# Designing a minibinder for a DUF596 protein

The target is a DUF596 domain-containing protein from the Klebsiella/Raoultella group.

Target sequence: MAYLTEKQYQERKEFLRGASTTMLWKNIDPESVDGVYKLTYKEEKSLYIWFIRRLLEDGEIKLARHGKFLSGSIDKQIEAFEMAFPKTEDDMDCDAFEGFWFLSENCPAGIVWIHENGYQDST

Starting binder sequence: GKSVEEVIEEIEEILQEKVELMAKSEKIKEVLQQMSEKELERTIYEQAFIYAQDFAKRGFSEYVELKVIYEIAKEFMEELVEILRS

The two are predicted to dock like this:
Amino acid sequence: MAYLTEKQYQERKEFLRGASTTMLWKNIDPESVDGVYKLTYKEEKSLYIWFIRRLLEDGEIKLARHGKFLSGSIDKQIEAFEMAFPKTEDDMDCDAFEGFWFLSENCPAGIVWIHENGYQDST
Amino acid sequence: GKSVEEVIEEIEEILQEKVELMAKSEKIKEVLQQMSEKELERTIYEQAFIYAQDFAKRGFSEYVELKVIYEIAKEFMEELVEILRS
């Protein structure tokens, strides 16, 4: 897996702060080198889930659905995403609409960003 | 080498093809029609950002600033929404 270094993670986190699940999709890798090396769908999914887990563990976000925070451990919440995540890019997208699945009822949750002053930013 | 104008035309052609394809989708229409005005604005912004990043990853940002590509992509997403509302 293409893990981010700690420096890359911190920089990417701050760049994406406030973003929705849709905006995070395919925007976590800071060096998608122009056509030289592209992540496969499986790699993109793994990176996305790793990033979400990391943000949850660091207290930067919480996951919510229909205005309520998800219950359960971080592991259980990540399992919900893994189980529901589209198996193919065709199931993730709708024609040219990239990341369409994140807008559907099949997506388990949206992201709420937690700011240092306690302010929460629903996405 | 390509001129900035030629690159912008290529970007617009690619985006026009995307809009034409998406405009025929009942799935996309159904989801967008249920959104509030705020949700639609957010969706336009987010998808335009994704397209701009896609163009940048293909090297287009060497010819046209990323913010310009984003504004063009946003105009095409607004066009899509207008088509699907009618």

All structures and binding effects here are computed, not measured, and may be mistaken.

## Candidate 1

The starting binder is the first baseline. Its tyrosine 45, in helix 3, rests against the target's Met23. What does swapping it to arginine do?

Result: The swap is predicted to boost binding and joins the baseline. Arg45 makes no lasting target contact, so the benefit may be indirect. Binder Glu46 gains a hydrogen bond to the target's Ser20 backbone, Ile50 reaches target Met23, and Lys27 reaches target Phe100, although binder Phe49 and Lys57 each give up a contact.

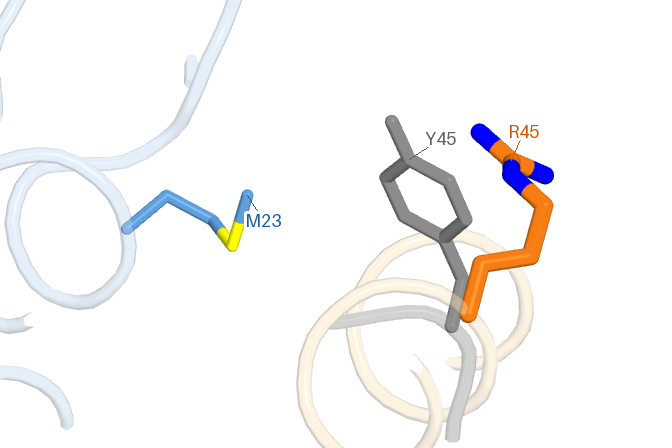
Tyrosine 45 to arginine beside target Met23, with the old side chain gray, the new one orange and target residues blue. Throughout, dashed lines are the polar contacts of just the one model drawn; only those that persist from model to model count as bonds in the text.

## Candidate 2

Methionine 22, in the binder's helix 1, lies against Ala96 and Phe97 in a target loop. How does a swap to aspartate fare?

Result: It ranks far lower, and the baseline stays. Asp22 hydrogen-bonds to the backbone of target Asp95 and Ala96, but loses Phe97 and brings negative charge close to Asp95. Repulsion and the loss of nonpolar contact probably outweigh the new bonds.

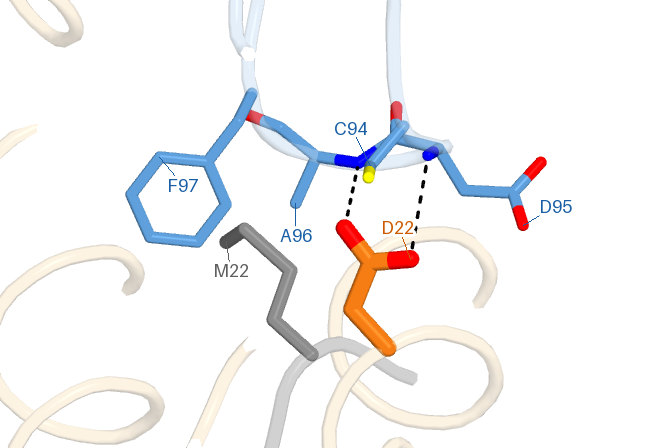
Methionine 22 to aspartate, with target Cys94, Asp95, Ala96 and Phe97.

## Candidate 3

Also in helix 1, the binder's leucine 21 touches target Asp95. Does changing it to isoleucine matter?

Result: The ranking is essentially unchanged, and the swap is not kept. Ile21 touches the same residue, which suggests that these similarly sized hydrocarbon side chains do the same job here.

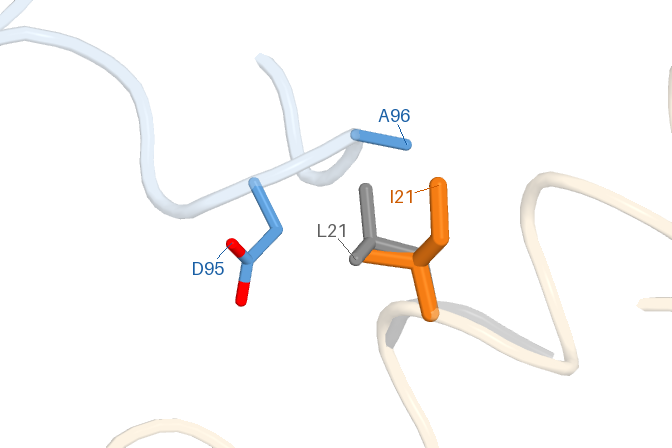
Leucine 21 to isoleucine, with target Asp95 and Ala96.

## Candidate 4

This candidate changes methionine 22 to glutamate and, in helix 3, glutamate 39 to alanine and phenylalanine 49 to glutamate. Met22 contacts target Ala96 and Phe97, Glu39 has no regular partner, and Phe49 sits against target Phe15 and Met23. What follows?

Result: A much weaker binder is expected, so none is kept. Glu22 bonds to the backbone of target Asp95 but sits near its charge and loses Phe97. Glu49 only grazes Met23, and Ala39 remains unpartnered. Putting acids in place of nonpolar contacts is the likely cost, though the swaps cannot be weighed separately.

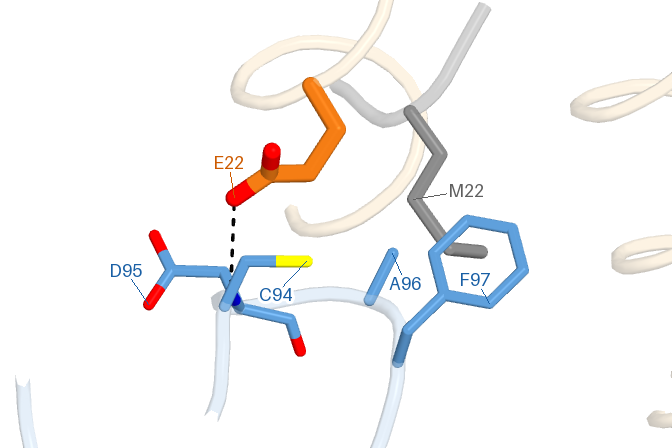
Methionine 22 to glutamate, with target Cys94, Asp95, Ala96 and Phe97.

## Candidate 5

The binder's isoleucine 28, in helix 2, touches target Cys94, Phe97 and Phe100. Aspartate 54, in helix 3, lies near the like charge of target Glu98, while phenylalanine 76, in helix 4, has no steady target contact. What if they become leucine, glutamine and lysine, respectively?

Result: The candidate ranks lower and is set aside. Gln54 hydrogen-bonds to Glu98, but Leu28 loses Cys94, and binder Arg42 loses its bond to the target's Thr123 backbone. Lys76 makes no lasting target contact, though replacing an aromatic ring with a charge might unsettle the binder's fold.

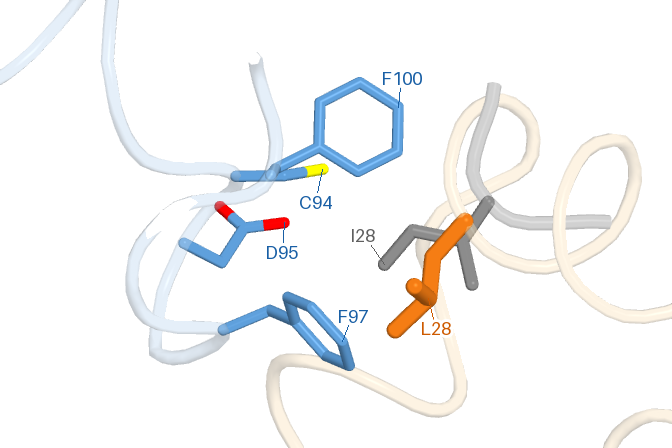
Isoleucine 28 to leucine, with target Cys94, Asp95, Phe97 and Phe100.

## Candidate 6

Here the swaps are leucine 21 to phenylalanine, arginine 42 to lysine and aspartate 54 to methionine. Leu21 touches target Asp95, Arg42 in helix 3 bonds to the target's Thr123 backbone, and Asp54 neighbors target Glu98. How does the combination compare?

Result: It is predicted to diminish binding sharply, leaving the baseline in place. Phe21 still touches Asp95, and Met54 only brushes Glu98. Lys42 leaves Thr123 for the backbone of target Gly18. Arginine's longer reach and broader bonding group may matter, but the other swaps could share the blame.

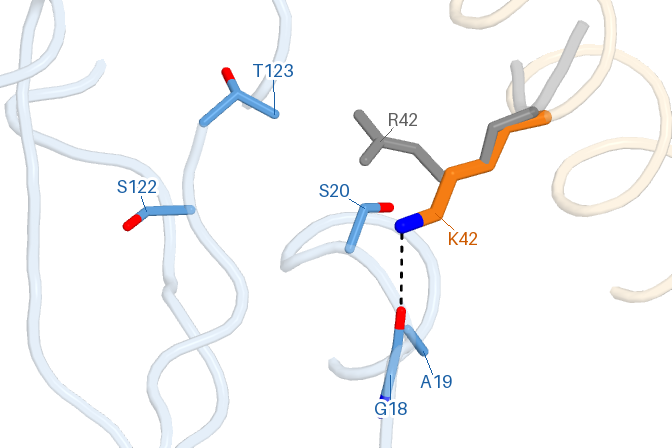
Arginine 42 to lysine, with target Gly18, Ala19, Ser20, Ser122 and Thr123.

## Candidate 7

In the binder's helix 3, threonine 43 touches target Phe97, glutamine 53 hydrogen-bonds to target Asn27, and aspartate 54 sits near target Glu98. What comes of changing threonine 43 to leucine, glutamine 53 to asparagine and aspartate 54 to tyrosine?

Result: This ranks far below the baseline and is dropped. Leu43 meets target Leu103 instead of Phe97, and neither Asn53 nor Tyr54 holds a contact. Asparagine may be too short to reach Asn27. Binder Ile50 also loses target Lys26 and Glu98, suggesting a wider disturbance.

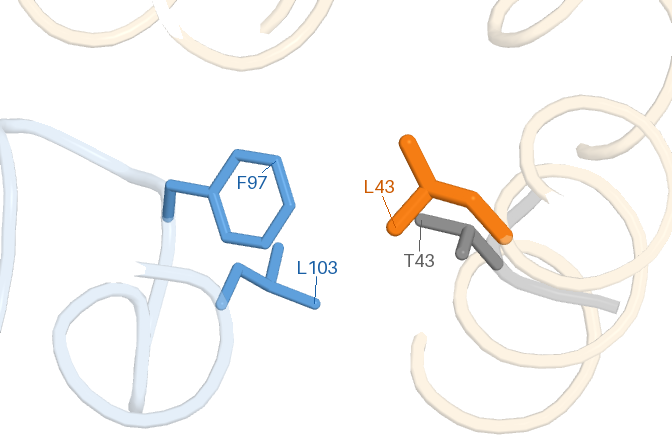
Threonine 43 to leucine, with target Phe97 and Leu103.

## Candidate 8

Consider methionine 22 to phenylalanine, glutamate 39 to valine and glutamate 46 to aspartate. Met22 contacts target Ala96 and Phe97, and Glu39 has no regular partner. Glu46, in helix 3, touches target Met23 and bonds to the side chain and backbone of target Ser20. What is the effect?

Result: Predicted binding falls steeply, and the baseline stands. Phe22 keeps methionine's partners and Val39 finds none. Asp46 retains Met23 and the Ser20 side chain but misses the backbone, plausibly because it is shorter. The rigid ring at 22 may also contribute, since binder Lys18 loses target Ala96.

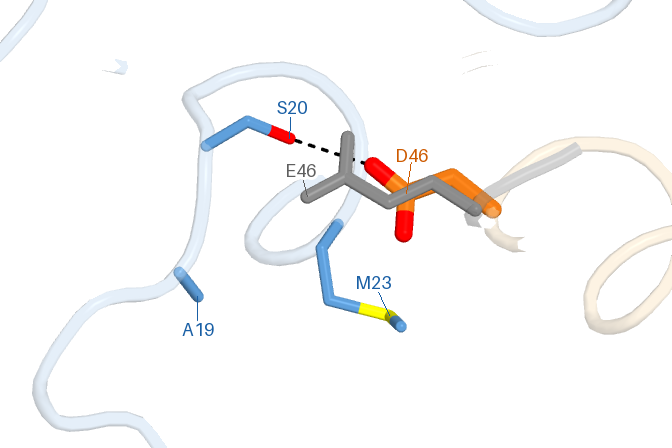
Glutamate 46 to aspartate, with target Ala19, Ser20 and Met23.

## Candidate 9

This candidate changes leucine 21 to isoleucine, lysine 38 to arginine and glutamate 39 to lysine. Leu21 touches target Asp95, while the other two, early in helix 3, have no lasting target contacts. Where does it rank?

Result: It ranks higher, and all three swaps enter the baseline. Arg38 forms a salt bridge with target Asp121 and bonds to the Ser122 backbone. Binder Arg42 also pairs with Asp121, giving up its bond to Thr123, which Lys39 grazes. Ile21 still touches Asp95, and binder Leu32 gains target Phe97. Since Ile21 alone made no difference, the gain probably comes from positions 38 and 39, where a more positive surface suits Asp121.

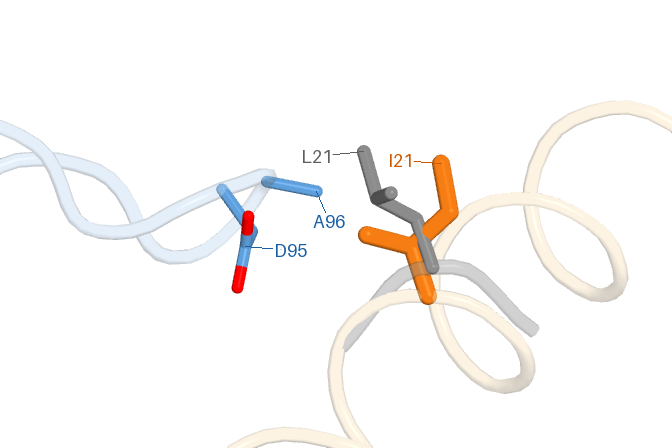
Leucine 21 to isoleucine, with target Asp95 and Ala96.

## Candidate 10

The binder's glutamate 46 touches target Ser20 and Met23 and bonds to the serine's side chain and backbone. What happens with glutamine, similar in size but uncharged?

Result: This is expected to be a far weaker binder and is not adopted. Gln46 keeps Met23 and the bond to the Ser20 side chain, but loses the backbone bond. Binder Arg38 and Arg42 also lose their salt bridges to target Asp121. Together with the aspartate variant, this suggests the site needs both glutamate's length and its charge.

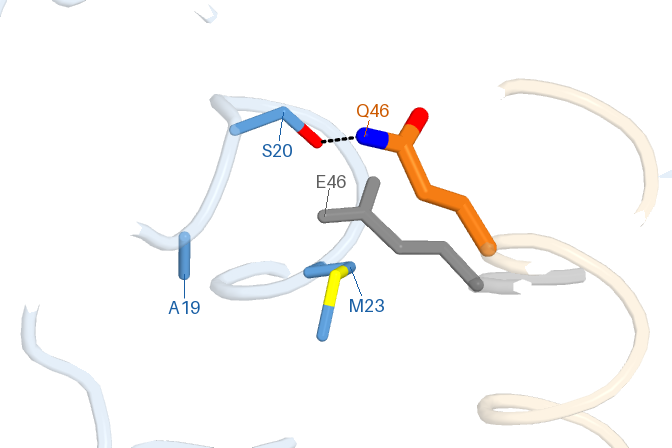
Glutamate 46 to glutamine, with target Ala19, Ser20 and Met23.

## Candidate 11

Binder Met22 contacts target Ala96 and Phe97, Glu46 bonds to target Ser20, and Phe49 meets target Phe15 and Met23. What if the swaps are methionine 22 to phenylalanine, glutamate 46 to leucine and phenylalanine 49 to aspartate?

Result: The candidate ranks much lower and is discarded. No reliable bound arrangement emerges, so new contacts cannot be read. Chemistry offers a possible explanation: leucine's side chain cannot hydrogen-bond to Ser20, and aspartate is ill suited to a nonpolar patch.

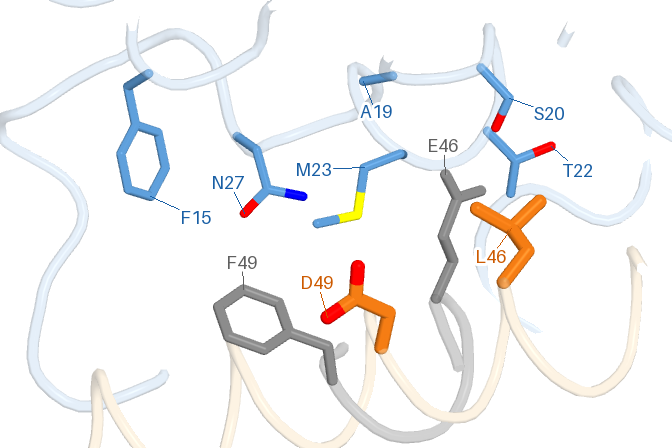
Glutamate 46 to leucine and phenylalanine 49 to aspartate, with target residues including Phe15, Ser20 and Met23.

## Candidate 12

Leucine 32, in the binder's helix 2, touches target Phe97. Glutamine 53 bonds to target Asn27, and aspartate 54 lies near target Glu98. How do isoleucine, valine and asparagine, respectively, fare in their places?

Result: They are predicted to diminish binding, so the baseline holds. Ile32 loses Phe97, and Val53, whose side chain cannot hydrogen-bond, hardly reaches Asn27. Asn54 does bond to Glu98, but apparently not enough to offset the losses.

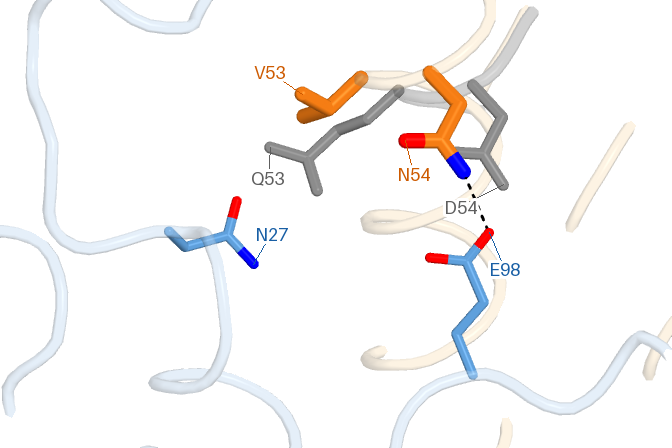
Aspartate 54 to asparagine and glutamine 53 to valine, with target Asn27 and Glu98.

## Candidate 13

Take valine 31 to isoleucine, lysine 39 to tyrosine and aspartate 54 to lysine. Val31, in helix 2, contacts target Phe100 and Leu103, Lys39 grazes target Thr123, and Asp54 neighbors target Glu98. What do these swaps do?

Result: The ranking drops a long way, and none carries forward. Ile31 keeps valine's partners, Tyr39 brushes Leu103, and Lys54 forms a salt bridge with Glu98. However, binder Arg38 loses target Asp121 and Ser122, and Leu32 loses target Phe97. Added bulk at 31 or 39 may displace these contacts.

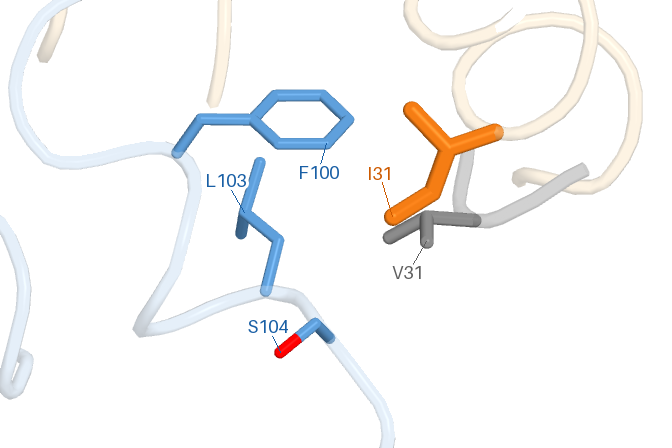
Valine 31 to isoleucine, with target Phe100, Leu103 and Ser104.

## Candidate 14

Glutamine 47, in the binder's helix 3, lies against target Phe97. What does a swap to valine bring?

Result: A much weaker binder is expected, and Gln47 stays. Val47 still touches Phe97, but binder Leu32 loses that ring, and Ile50 trades target Met23 for Thr22. These shifts do not fully explain so large a drop, though glutamine's particular shape and polar tip may help seat the helix.

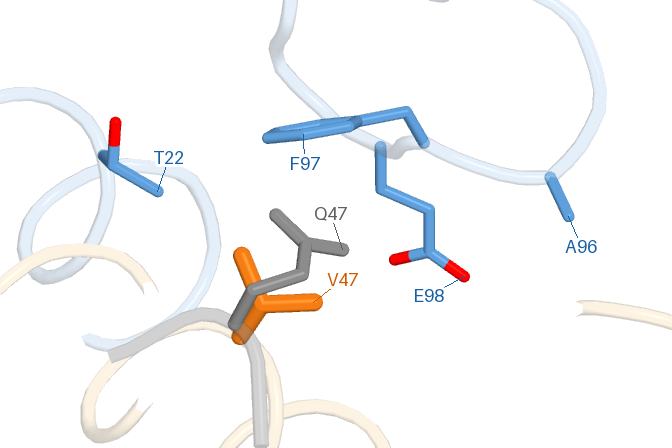
Glutamine 47 to valine, with target Thr22, Ala96, Phe97 and Glu98.

## Candidate 15

Binder Arg38 and Arg42 pair with target Asp121 and bond to the Ser122 backbone, while Asp54 sits near target Glu98. What follows from arginine 38 to glutamine, arginine 42 to glutamate and aspartate 54 to glutamate?

Result: Predicted binding is greatly diminished, and the baseline remains. Gln38 and Glu42 hold no target contacts, while Glu54 touches Glu98 with the like charges still close. Binder Glu46 also loses the target's Ser20 backbone. Removing the positive charge facing Asp121 is probably the main cost.

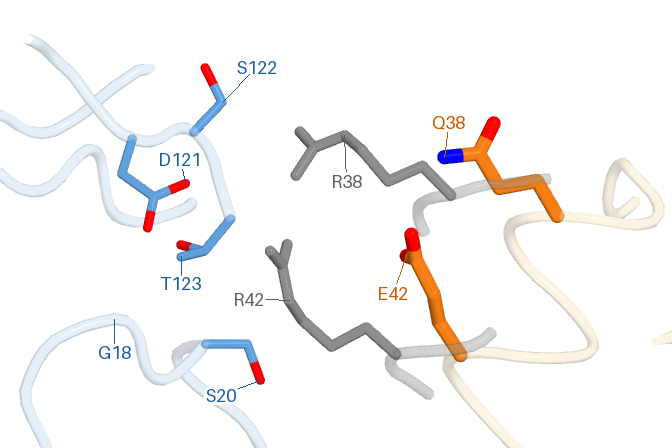
Arginine 42 to glutamate and arginine 38 to glutamine, with target residues including Asp121, Ser122 and Thr123.

## Candidate 16

The binder's lysine 27, in helix 2, touches target Cys94 and Phe100. Does a swap to leucine change anything?

Result: It ranks about level with the baseline and is not kept. Leu27 retains Phe100 but loses Cys94. Lysine probably contributes here through its hydrocarbon stem more than its charge.

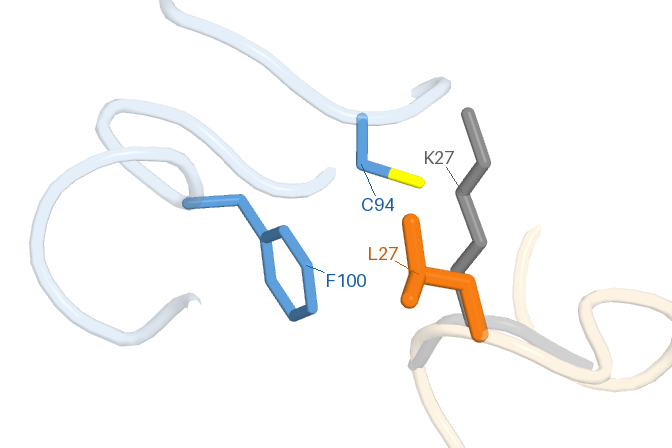
Lysine 27 to leucine, with target Cys94 and Phe100.

## Candidate 17

Binder Lys27 touches target Cys94 and Phe100, Glu46 bonds to target Ser20, and Gln47 meets target Phe97. How do lysine 27 to threonine, glutamate 46 to phenylalanine and glutamine 47 to methionine fare together?

Result: They rank far lower and are rejected. The binder cannot be placed on the target with confidence, leaving its contacts unknown. Losing Glu46 is a plausible cause, given candidate 10, but the other swaps may add to it.

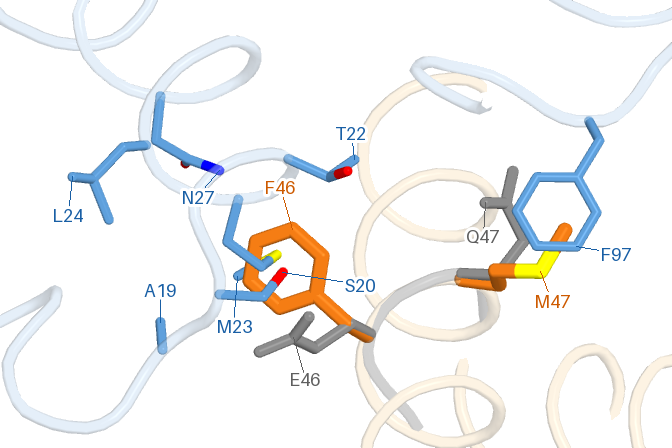
Glutamate 46 to phenylalanine and glutamine 47 to methionine, laid onto the baseline's pose, with target residues including Ser20, Met23 and Phe97.

## Candidate 18

In the binder's helix 3, Gln47 touches target Phe97, Ile50 contacts target Met23, Lys26 and Glu98, and Gln53 bonds to target Asn27. What results from glutamine 47 to tyrosine, isoleucine 50 to aspartate and glutamine 53 to threonine?

Result: This is expected to be a far weaker binder, so the baseline is unchanged. Tyr47 keeps Phe97, reaches target Thr22 and Met23, and bonds to the Glu98 backbone. Asp50 forms a salt bridge with Lys26 but loses Met23 and sits near Glu98's like charge. Thr53 loses Asn27, and binder Tyr51 loses its bond to target Ala96. The new contacts seem not to repay those displaced.

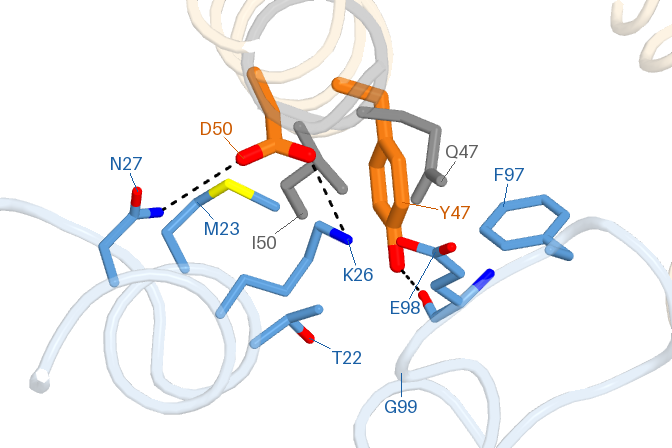
Glutamine 47 to tyrosine and isoleucine 50 to aspartate, with target residues including Met23, Lys26, Phe97 and Glu98.

## The best design and what the target wants

Candidate 9 is the best design, ranking far above the start with a confidently predicted interface. It carries leucine 21 to isoleucine, lysine 38 to arginine, glutamate 39 to lysine and tyrosine 45 to arginine.

Final binder sequence: GKSVEEVIEEIEEILQEKVEIMAKSEKIKEVLQQMSERKLERTIREQAFIYAQDFAKRGFSEYVELKVIYEIAKEFMEELVEILRS

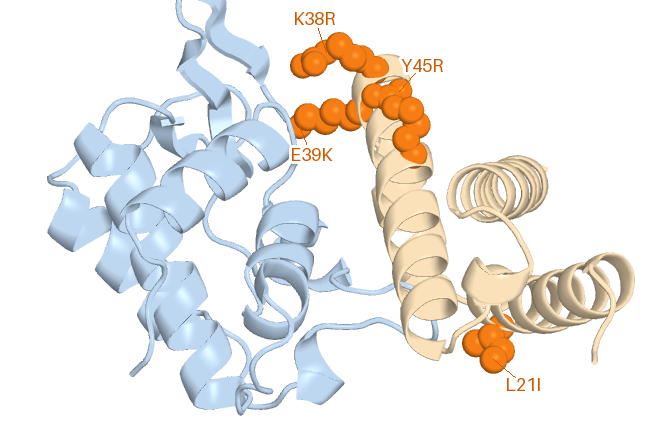
The final complex, with the target pale blue, the binder pale orange and side chains that differ from the start as orange spheres.

The predictions favor nonpolar cover for the target's Ala96, Phe97, Phe100 and Leu103, supplied by binder Met22, Ile28, Val31, Leu32 and Met35, with Thr43 and Gln47 also against Phe97. Binder Phe49 and Ile50 cover the patch around target Met23. Positions 21 and 27 tolerate isoleucine and leucine, respectively.

Among polar contacts, they favor glutamate at binder position 46 for target Ser20, arginines at 38 and 42 for target Asp121 and Ser122, and glutamine at 53 for target Asn27. Arginine outranks tyrosine at 45 despite making no steady contact.

The clearest swaps to avoid, each tested alone, are aspartate at 22, glutamine at 46 and valine at 47. Combined swaps also argue against acids at 42, 49 and 50. Binder Asp54 looks mismatched with target Glu98, yet every candidate replacing it ranks lower, always with other swaps present, so that position remains unresolved. Overall, the predictions favor adding a complementary charge only where the existing fit survives.